Side-chain substitutions in a minibinder for a mechanosensitive channel protein

The target is a mechanosensitive ion channel family protein from Novosphingobium, possibly a single domain of it.

Target sequence: MAGSLKKLTYGDSEGRIVLPVGVAYGSEPEKVRKLLADIAVSHEKVLGDPPPRVVIDTLGDNAINLNLLCFLGDVNQRMTVRSDLYFAIIKALDEVGISIPYPQRELWLHDARMPQAAKDL

Starting binder sequence: QRYRLRGAVLFAILLYKLPDESAEELRALIEEGASEREIRRRLSEHIKAAGLSVSEEQFERIVRFVSQ

The predicted pose of the binder on its target:
């Protein structure tokens, strides 16, 4: 009966997920790396072996772009775990005072004329 | 609440705020399987030495998490 075999992509009942996380320049990347890894490994559905990893993906215009990589024992939980981790990460970054940068285009939409800082220059 | 901080996340935030050597000592303590009594003592010492504020509720959640 377990042969429903819906069109699912399996990693043999394990799934790797990748969570992109951008943090402001001026952050301490090594400390942020440890924070993200500690959060990920704490989630009951995230496997501790292989352990979560954080790598720098790119140094972007507005952010240090990190990728958090971790494995799940149950790929059917991918969306839930991803959401849980993002909520925890957002809260933790806020608590430690790390900004998640916005794209410049979105910033202009919130200030229809000009950012205040630009006016003061 | 999806964004509610649990003991594990509170501990991760604490380790972030502590000096690196303090954070590594606490990680090692947990790996060694230290007793809850020893965990409470060392956790309190590091929090106090760093001048951090942790409510009793937060402290207990952290202890519960790390003592499992």
């Amino acid at each position: 009966m377990a042969g429903s075999l819906k069109k699912l992509t399996y990693g043999d009942s394990e799934g790797r997920i990748v969570l992109p996380v951008g943090v402001a320049y001026g952050s301490e990347p090594e400390k942020v790396r440890k924070l993200l890894a500690d959060i990920a490994v704490s989630h009951e559905k995230v496997l501790g072996d292989p352990p979560p990893r954080v790598v720098i993906d790119t140094l972007g215009d507005n952010a240090i772009n990190l990728n958090l990589l971790c494995f799940l024992g149950d790929v059917n939980q991918r969306m839930t775990v991803r959401s849980d981790l993002y909520f925890a990460i957002i809260k933790a970054l806020d608590e430690v005072g790390i900004s998640i940068p916005y794209p410049q285009r979105e910033l202009w939409l919130h200030d229809a004329r000009m950012p205040q800082a630009a006016k003061d220059l | 609440q999806r964004y509610r901080l649990r003991g594990a996340v509170l501990f991760a935030i604490l380790l972030y705020k502590l000096p690196d050597e303090s954070a590594e000592e606490l990680r090692a303590l947990i790996e060694e399987g230290a007793s809850e009594r020893e965990i409470r003592r060392r956790l309190s010492e590091h929090i106090k030495a760093a001048g951090l504020s942790v409510s009793e509720e937060q402290f207990e959640r952290i202890v519960r998490f790390v003592s499992q």

All structures and effects described here come from comparing computer predictions, and none has been measured.

The first candidate changes the binder's arginine 2 to tyrosine, alanine 12 to valine, leucine 18 to tryptophan and aspartate 20 to glutamine. It scores far below the starting design, which remains the running best. Originally, Ala12 in the first helix rests against target Asp38, Leu18 and Asp20 graze target Lys31, and Arg2 has no lasting partner. The variant cannot be placed reliably on the target, so its new contacts are unknown. Added bulk at positions 12 and 18 may be responsible, but no substitution is tested alone.

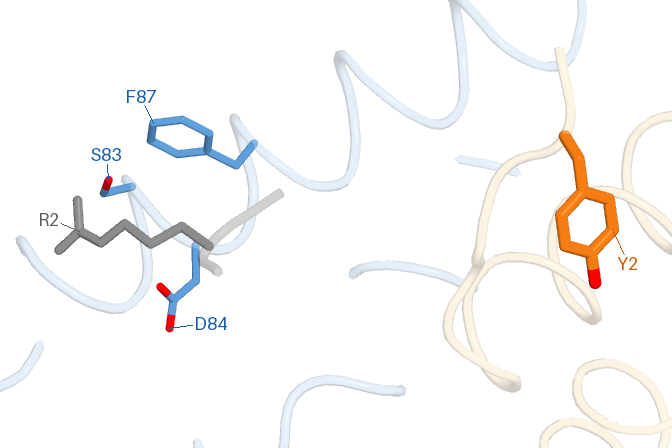
Arginine 2 to tyrosine, overlaid on the earlier pose near target Ser83, Asp84 and Phe87, with the old side chain gray, the new one orange and target residues blue. Here and below, any dashes link polar atoms that lie close in one sampled model; the discussion ignores those that don't recur across predictions.

The next candidate changes isoleucine 13 to threonine. It is a better predicted binder and becomes the running best. Ile13, in the first helix, lies against target Ala92 and Glu95, and threonine keeps both while adding Val96. Elsewhere, binder Leu5 gains target Asp84 and binder Val9 gains target Lys91, while binder Tyr3 leaves target Phe87. Threonine is branched like isoleucine but smaller and more polar, which may let the helix settle more closely against this partly charged surface.

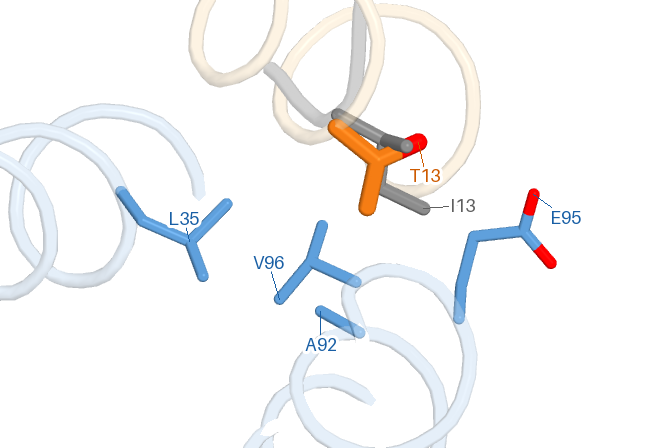
Isoleucine 13 to threonine, with target Leu35, Ala92, Glu95 and Val96.

Valine 9 to threonine, tyrosine 16 to glutamine, lysine 17 to arginine and arginine 27 to glutamate are then combined. The set is predicted to destabilize the complex severely, and no dependable arrangement emerges. In the running best, binder Val9 sits against target Ala88, Lys91 and Ala92. Binder Tyr16 hydrogen bonds to the backbone of target Lys31 and covers that residue along with Val32, Leu35, Val96 and Ile98. Binder Lys17 and Arg27 form salt bridges with target Glu95 and Asp38, respectively. Removing the ring from a hydrophobic patch and placing an acid opposite Asp38 are both plausible costs.

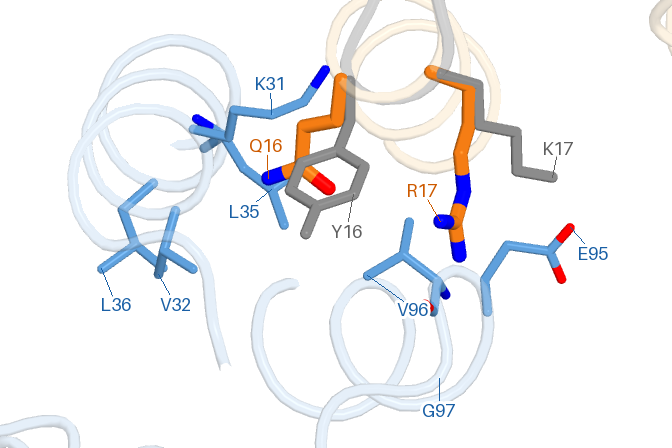
Tyrosine 16 to glutamine and lysine 17 to arginine, overlaid on the earlier pose near target Lys31, Val32, Leu35, Glu95 and Val96.

Another candidate changes tyrosine 16 to tryptophan and arginine 27 to methionine. It is a much poorer predicted binder, with an uncertain position on the target. Tryptophan is still aromatic, but it is larger and lacks the hydroxyl that probably bonds to the backbone of target Lys31. Methionine, in the second helix, cannot form a salt bridge with target Asp38. Either change could account for the loss.

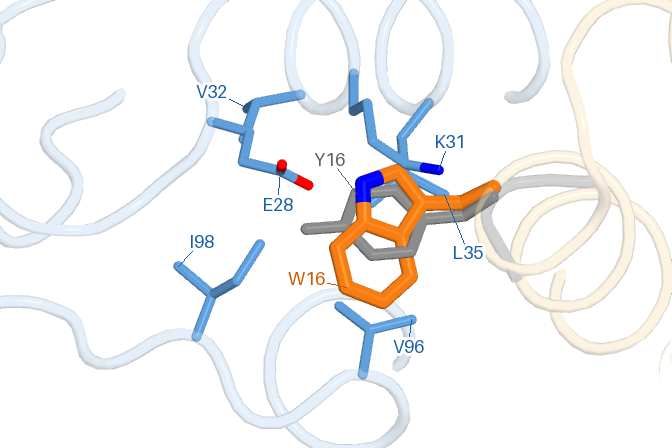
Tyrosine 16 to tryptophan, overlaid on the earlier pose near target Lys31, Val32, Leu35, Val96 and Ile98.

Changing leucine 5 to histidine and arginine 27 to tryptophan is predicted to diminish binding, and the pair is set aside. Leu5, early in the first helix, touches target His43 and Asp84, whereas histidine holds no steady contact. Trp27 hydrogen bonds to target Asp38 and lies against both it and Val41. These neutral contacts apparently do not make up for losing the salt bridge and the leucine contacts together.

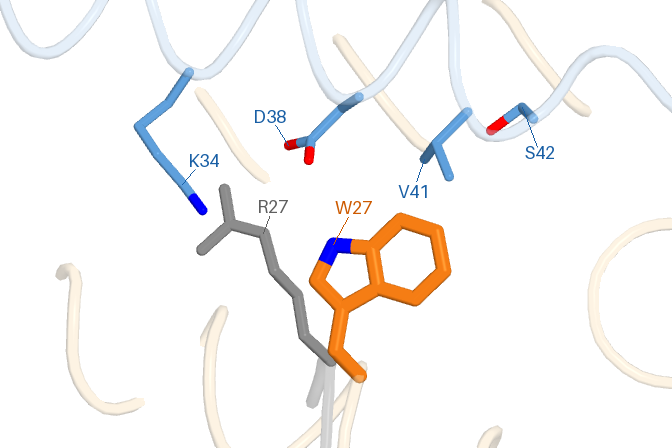
Arginine 27 to tryptophan, with target Lys34, Asp38, Val41 and Ser42.

The following candidate changes leucine 18 to valine and arginine 27 to glutamine. It scores far below the running best and has no trustworthy placement. Leu18, in the loop after the first helix, only brushes target Lys31, while glutamine removes the charge that pairs with target Asp38. The salt bridge is the more obvious loss, although the leucine may also support the binder's own fold.

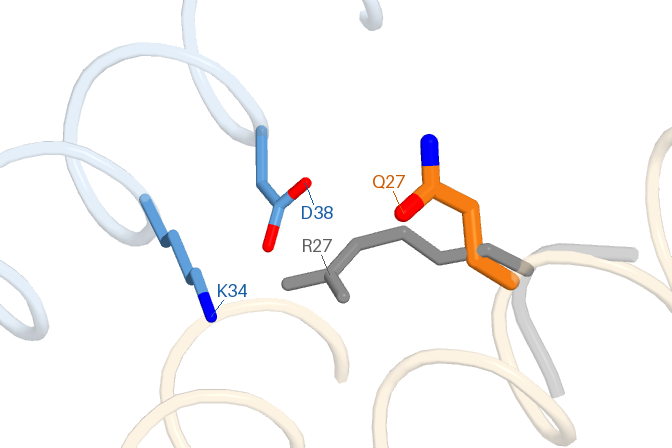
Arginine 27 to glutamine, overlaid on the earlier pose near target Lys34 and Asp38.

With leucine 15 changed to methionine and arginine 27 to alanine, the candidate is a poorer predicted binder and is not kept. Leu15, in the first helix, lightly touches target Asp38, and Arg27 pairs with the same residue. Neither replacement keeps a steady contact. Alanine removes the charge just as glutamine does, yet the drop is smaller here, suggesting that the lost salt bridge alone does not explain the larger declines.

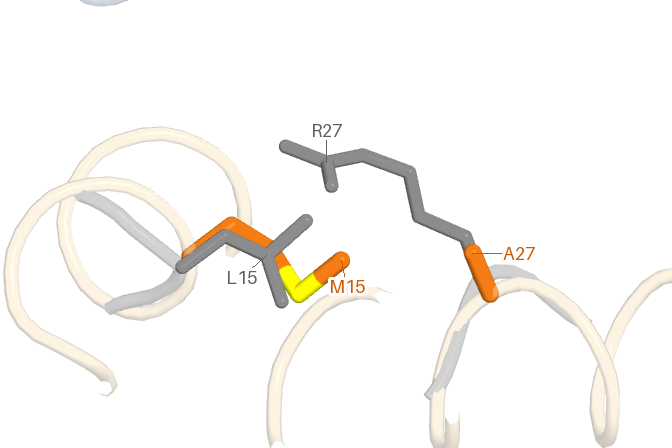
Arginine 27 to alanine and leucine 15 to methionine, with the old binder overlaid on the new pose and no target residue close enough to draw.

Next come leucine 10 to alanine, lysine 17 to arginine, serine 53 to aspartate and glutamine 58 to arginine. Together they are predicted to stabilize the complex, and all four join Thr13 in the running best. Position 17 gives up its salt bridge with target Glu95, and binder Thr13 also loses touch with that residue. However, Arg58 in the fourth helix now forms a salt bridge to Glu95, where glutamine had no regular partner. Positions 10 and 53 make no steady target contact before or after. Reaching the acid from another helix may be the benefit, though Arg58 is not tested alone.

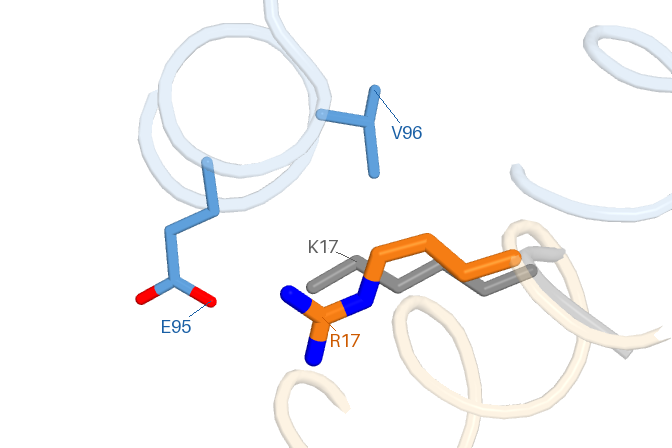
Lysine 17 to arginine, with target Glu95 and Val96.

A further candidate changes glutamate 24 to aspartate and isoleucine 30 to valine, both in the second helix. It is predicted to boost binding and becomes the running best. Each side chain loses one carbon. Glu24 grazes target Lys34, but Asp24 has no lasting target contact, and neither does position 30 in either form. These contacts do not explain the gain.

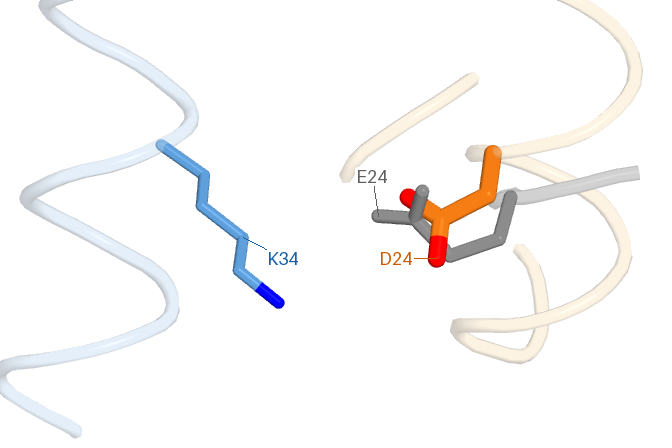
Glutamate 24 to aspartate, with target Lys34.

Valine 9 to proline, alanine 12 to threonine, tyrosine 16 to proline and aspartate 20 to glutamate are tried together. The candidate scores far below the running best, and its placement is unreliable. Proline lacks the backbone hydrogen that helical bonding needs, so it probably distorts the first helix, besides replacing the well-seated Val9 and Tyr16. Threonine adds bulk where Ala12 skims target Leu35, Asp38 and Ile39. Glutamate lengthens Asp20, which in the running best forms salt bridges with target Lys31 and Lys34.

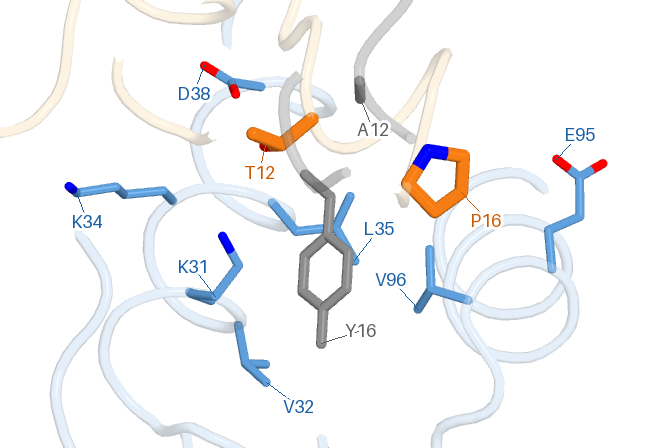
Tyrosine 16 to proline and alanine 12 to threonine, overlaid on the earlier pose near target Lys31, Leu35, Asp38 and Val96.

Changing arginine 27 to glycine and phenylalanine 65 to glutamate is predicted to diminish binding sharply. The salt bridge to target Asp38 disappears, as does the contact between Phe65, in the fourth helix, and target Ser42. Neither new residue engages the target, and the binder shifts position. Glycine may also loosen the second helix, while glutamate puts a charge where a hydrophobic ring sat.

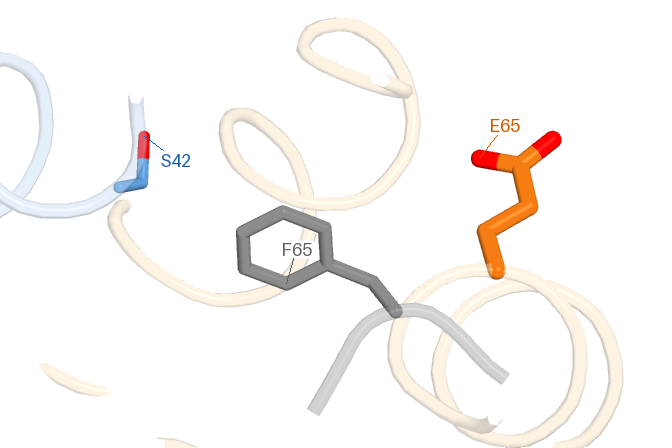
Phenylalanine 65 to glutamate, with target Ser42.

The next candidate changes arginine 2 to methionine, arginine 4 to tyrosine, leucine 15 to alanine and aspartate 20 to asparagine. It is a far poorer predicted binder, without a well-defined position. Binder Arg2 has no steady partner and Leu15 only grazes target Asp38, but Arg4 forms a salt bridge with target Glu44, and Asp20 pairs with target Lys31 and Lys34. Asparagine keeps the shape of aspartate without its charge. Losing charge pairs at both ends of the first helix is a likely contributor.

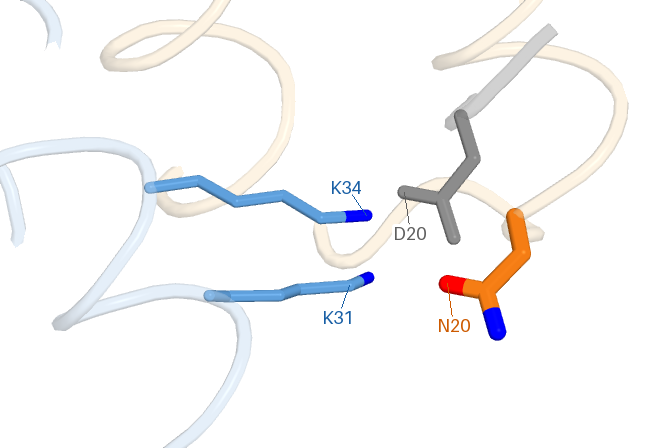
Aspartate 20 to asparagine, with target Lys31 and Lys34.

Proline 19 to glutamate is tested alone. It is predicted to destabilize the complex greatly, leaving the binder's placement in doubt. Pro19 has no steady target contact, so no lost interaction explains the result. It sits in the loop between Tyr16 and Asp20, where its rigid ring may hold the turn that presents both residues to target Lys31.

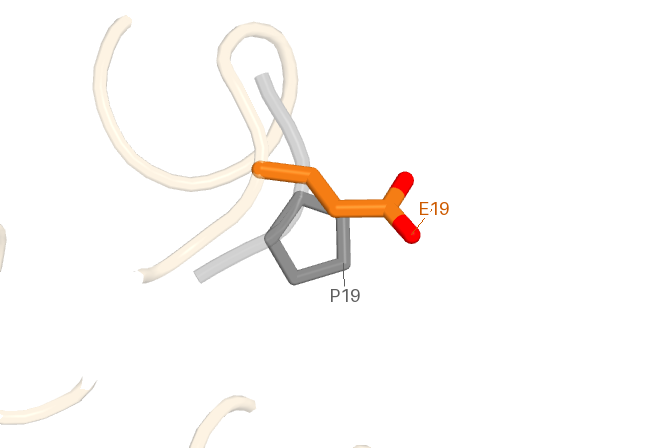
Proline 19 to glutamate, overlaid on the earlier pose, with no target residue close enough to draw.

Threonine 13 to isoleucine is then combined with arginine 17 to threonine, leucine 18 to tyrosine and arginine 27 to aspartate. This candidate scores far below the running best and yields no reliable complex. It undoes the favorable threonine beside target Ala92 and Val96, and removes Arg17, which in the running best hydrogen bonds to the backbone of target Glu95. It also enlarges the loop residue near target Lys31 and sets an acid opposite target Asp38, where repulsion is expected. The individual costs cannot be separated.

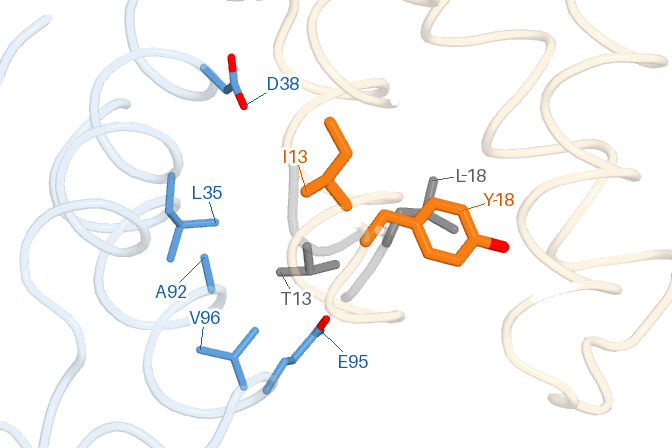
Threonine 13 to isoleucine and leucine 18 to tyrosine, overlaid on the earlier pose near target Leu35, Asp38, Ala92, Glu95 and Val96.

Another candidate changes leucine 5 to asparagine, alanine 8 to serine, leucine 18 to glutamate and phenylalanine 65 to methionine. It is predicted to diminish binding greatly, and its position is unresolved. In the running best, binder Leu5 rests on target Asp84, Phe65 and more lightly Ala8 meet target Ser42, and Leu18 brushes target Lys31. Making three nonpolar side chains polar and removing a ring may weaken both the interface and the binder's fold.

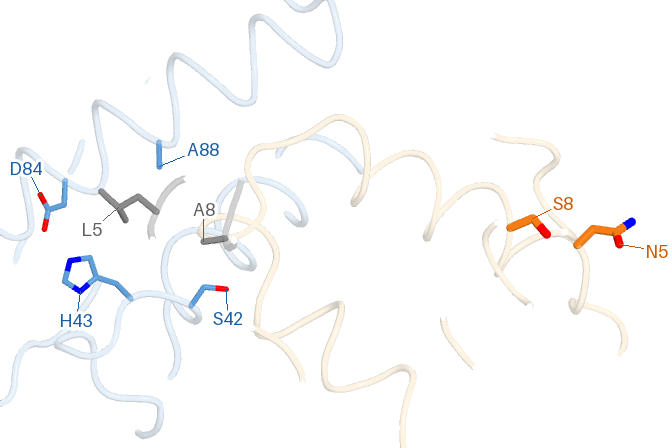
Leucine 5 to asparagine and alanine 8 to serine, overlaid on the earlier pose near target Ser42, His43, Asp84 and Ala88.

Changing alanine 12 to lysine and leucine 18 to methionine gives a much poorer predicted binder. Met18 grazes target Lys31 just as leucine does. Lys12 lies against target Asp38 without forming a salt bridge, and loses alanine's light contacts with target Leu35 and Ile39. Binder Leu5 gains target Ser42 and His43, but binder Asp20, Arg27 and Phe65 lose target Lys34, Asp38 and Ser42, respectively. The long lysine may be wedging the surfaces apart where alanine lets them approach.

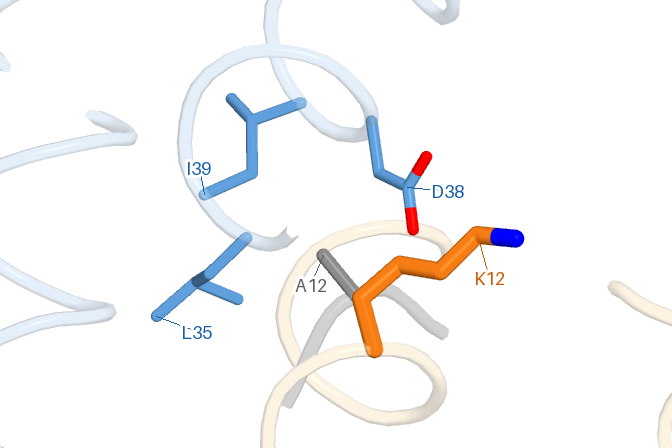
Alanine 12 to lysine, with target Leu35, Asp38 and Ile39.

Tyrosine 16 to lysine is also tested alone. It is predicted to destabilize the complex severely, and the binder can no longer be placed with assurance. Tyrosine covers target Leu35, Val96 and Ile98 and bonds to the backbone of target Lys31. Lysine would bring a flexible, positive side chain onto this hydrophobic patch, beside another positive charge. Together with the glutamine, tryptophan and proline candidates, this suggests that the site favors tyrosine's particular combination of ring and hydroxyl.

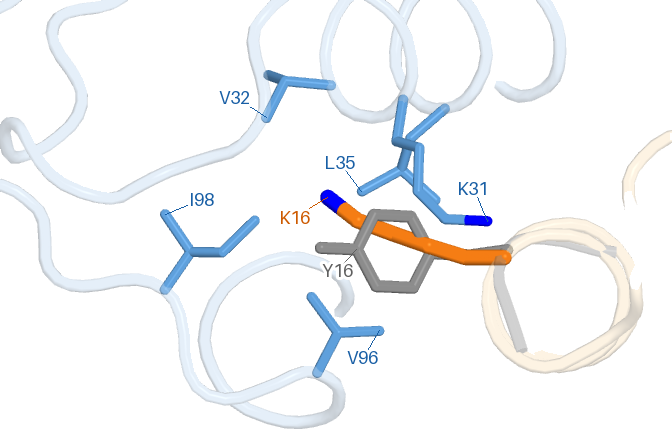
Tyrosine 16 to lysine, overlaid on the earlier pose near target Lys31, Val32, Leu35, Val96 and Ile98.

The best design overall carries Ala10, Thr13, Arg17, Asp24, Val30, Asp53 and Arg58. It scores far above the starting design, and its interface is predicted with confidence.

Final binder sequence: QRYRLRGAVAFATLLYRLPDESADELRALVEEGASEREIRRRLSEHIKAAGLDVSEERFERIVRFVSQ

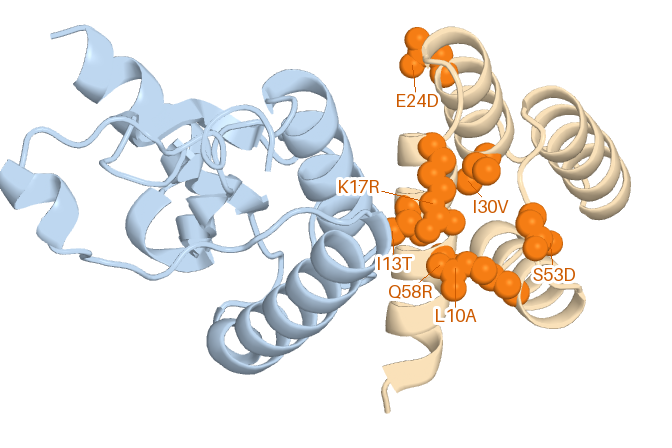
The final complex, with the target pale blue, the binder pale orange and side chains that differ from the start as orange spheres.

Against this target, the predictions favor a first helix that lies close to the surface. Binder Tyr16 covers the patch formed by target Leu35, Val96 and Ile98 while hydrogen bonding to the Lys31 backbone. Compact side chains line the rest of that face: binder Val9 against target Ala88, Lys91 and Ala92, Thr13 against target Ala92 and Val96, and Ala12 near target Leu35 and Asp38. Hydrophobic Leu5 and Phe65 extend the contact to target Asp84 and Ser42.

Around this center, the predictions favor complementary charges. Binder Arg4, Arg27 and Arg58 pair with target Glu44, Asp38 and Glu95, respectively, Arg17 bonds to the Glu95 backbone, and binder Asp20 pairs with target Lys31 and Lys34. They disfavor replacing Tyr16 or Pro19, and they prefer threonine to isoleucine at position 13, each shown by a single substitution. On the less direct evidence of combined substitutions, they also disfavor bulk at position 12, prolines within the first helix, changes to Leu18, and neutralizing or reversing the charge of Arg27.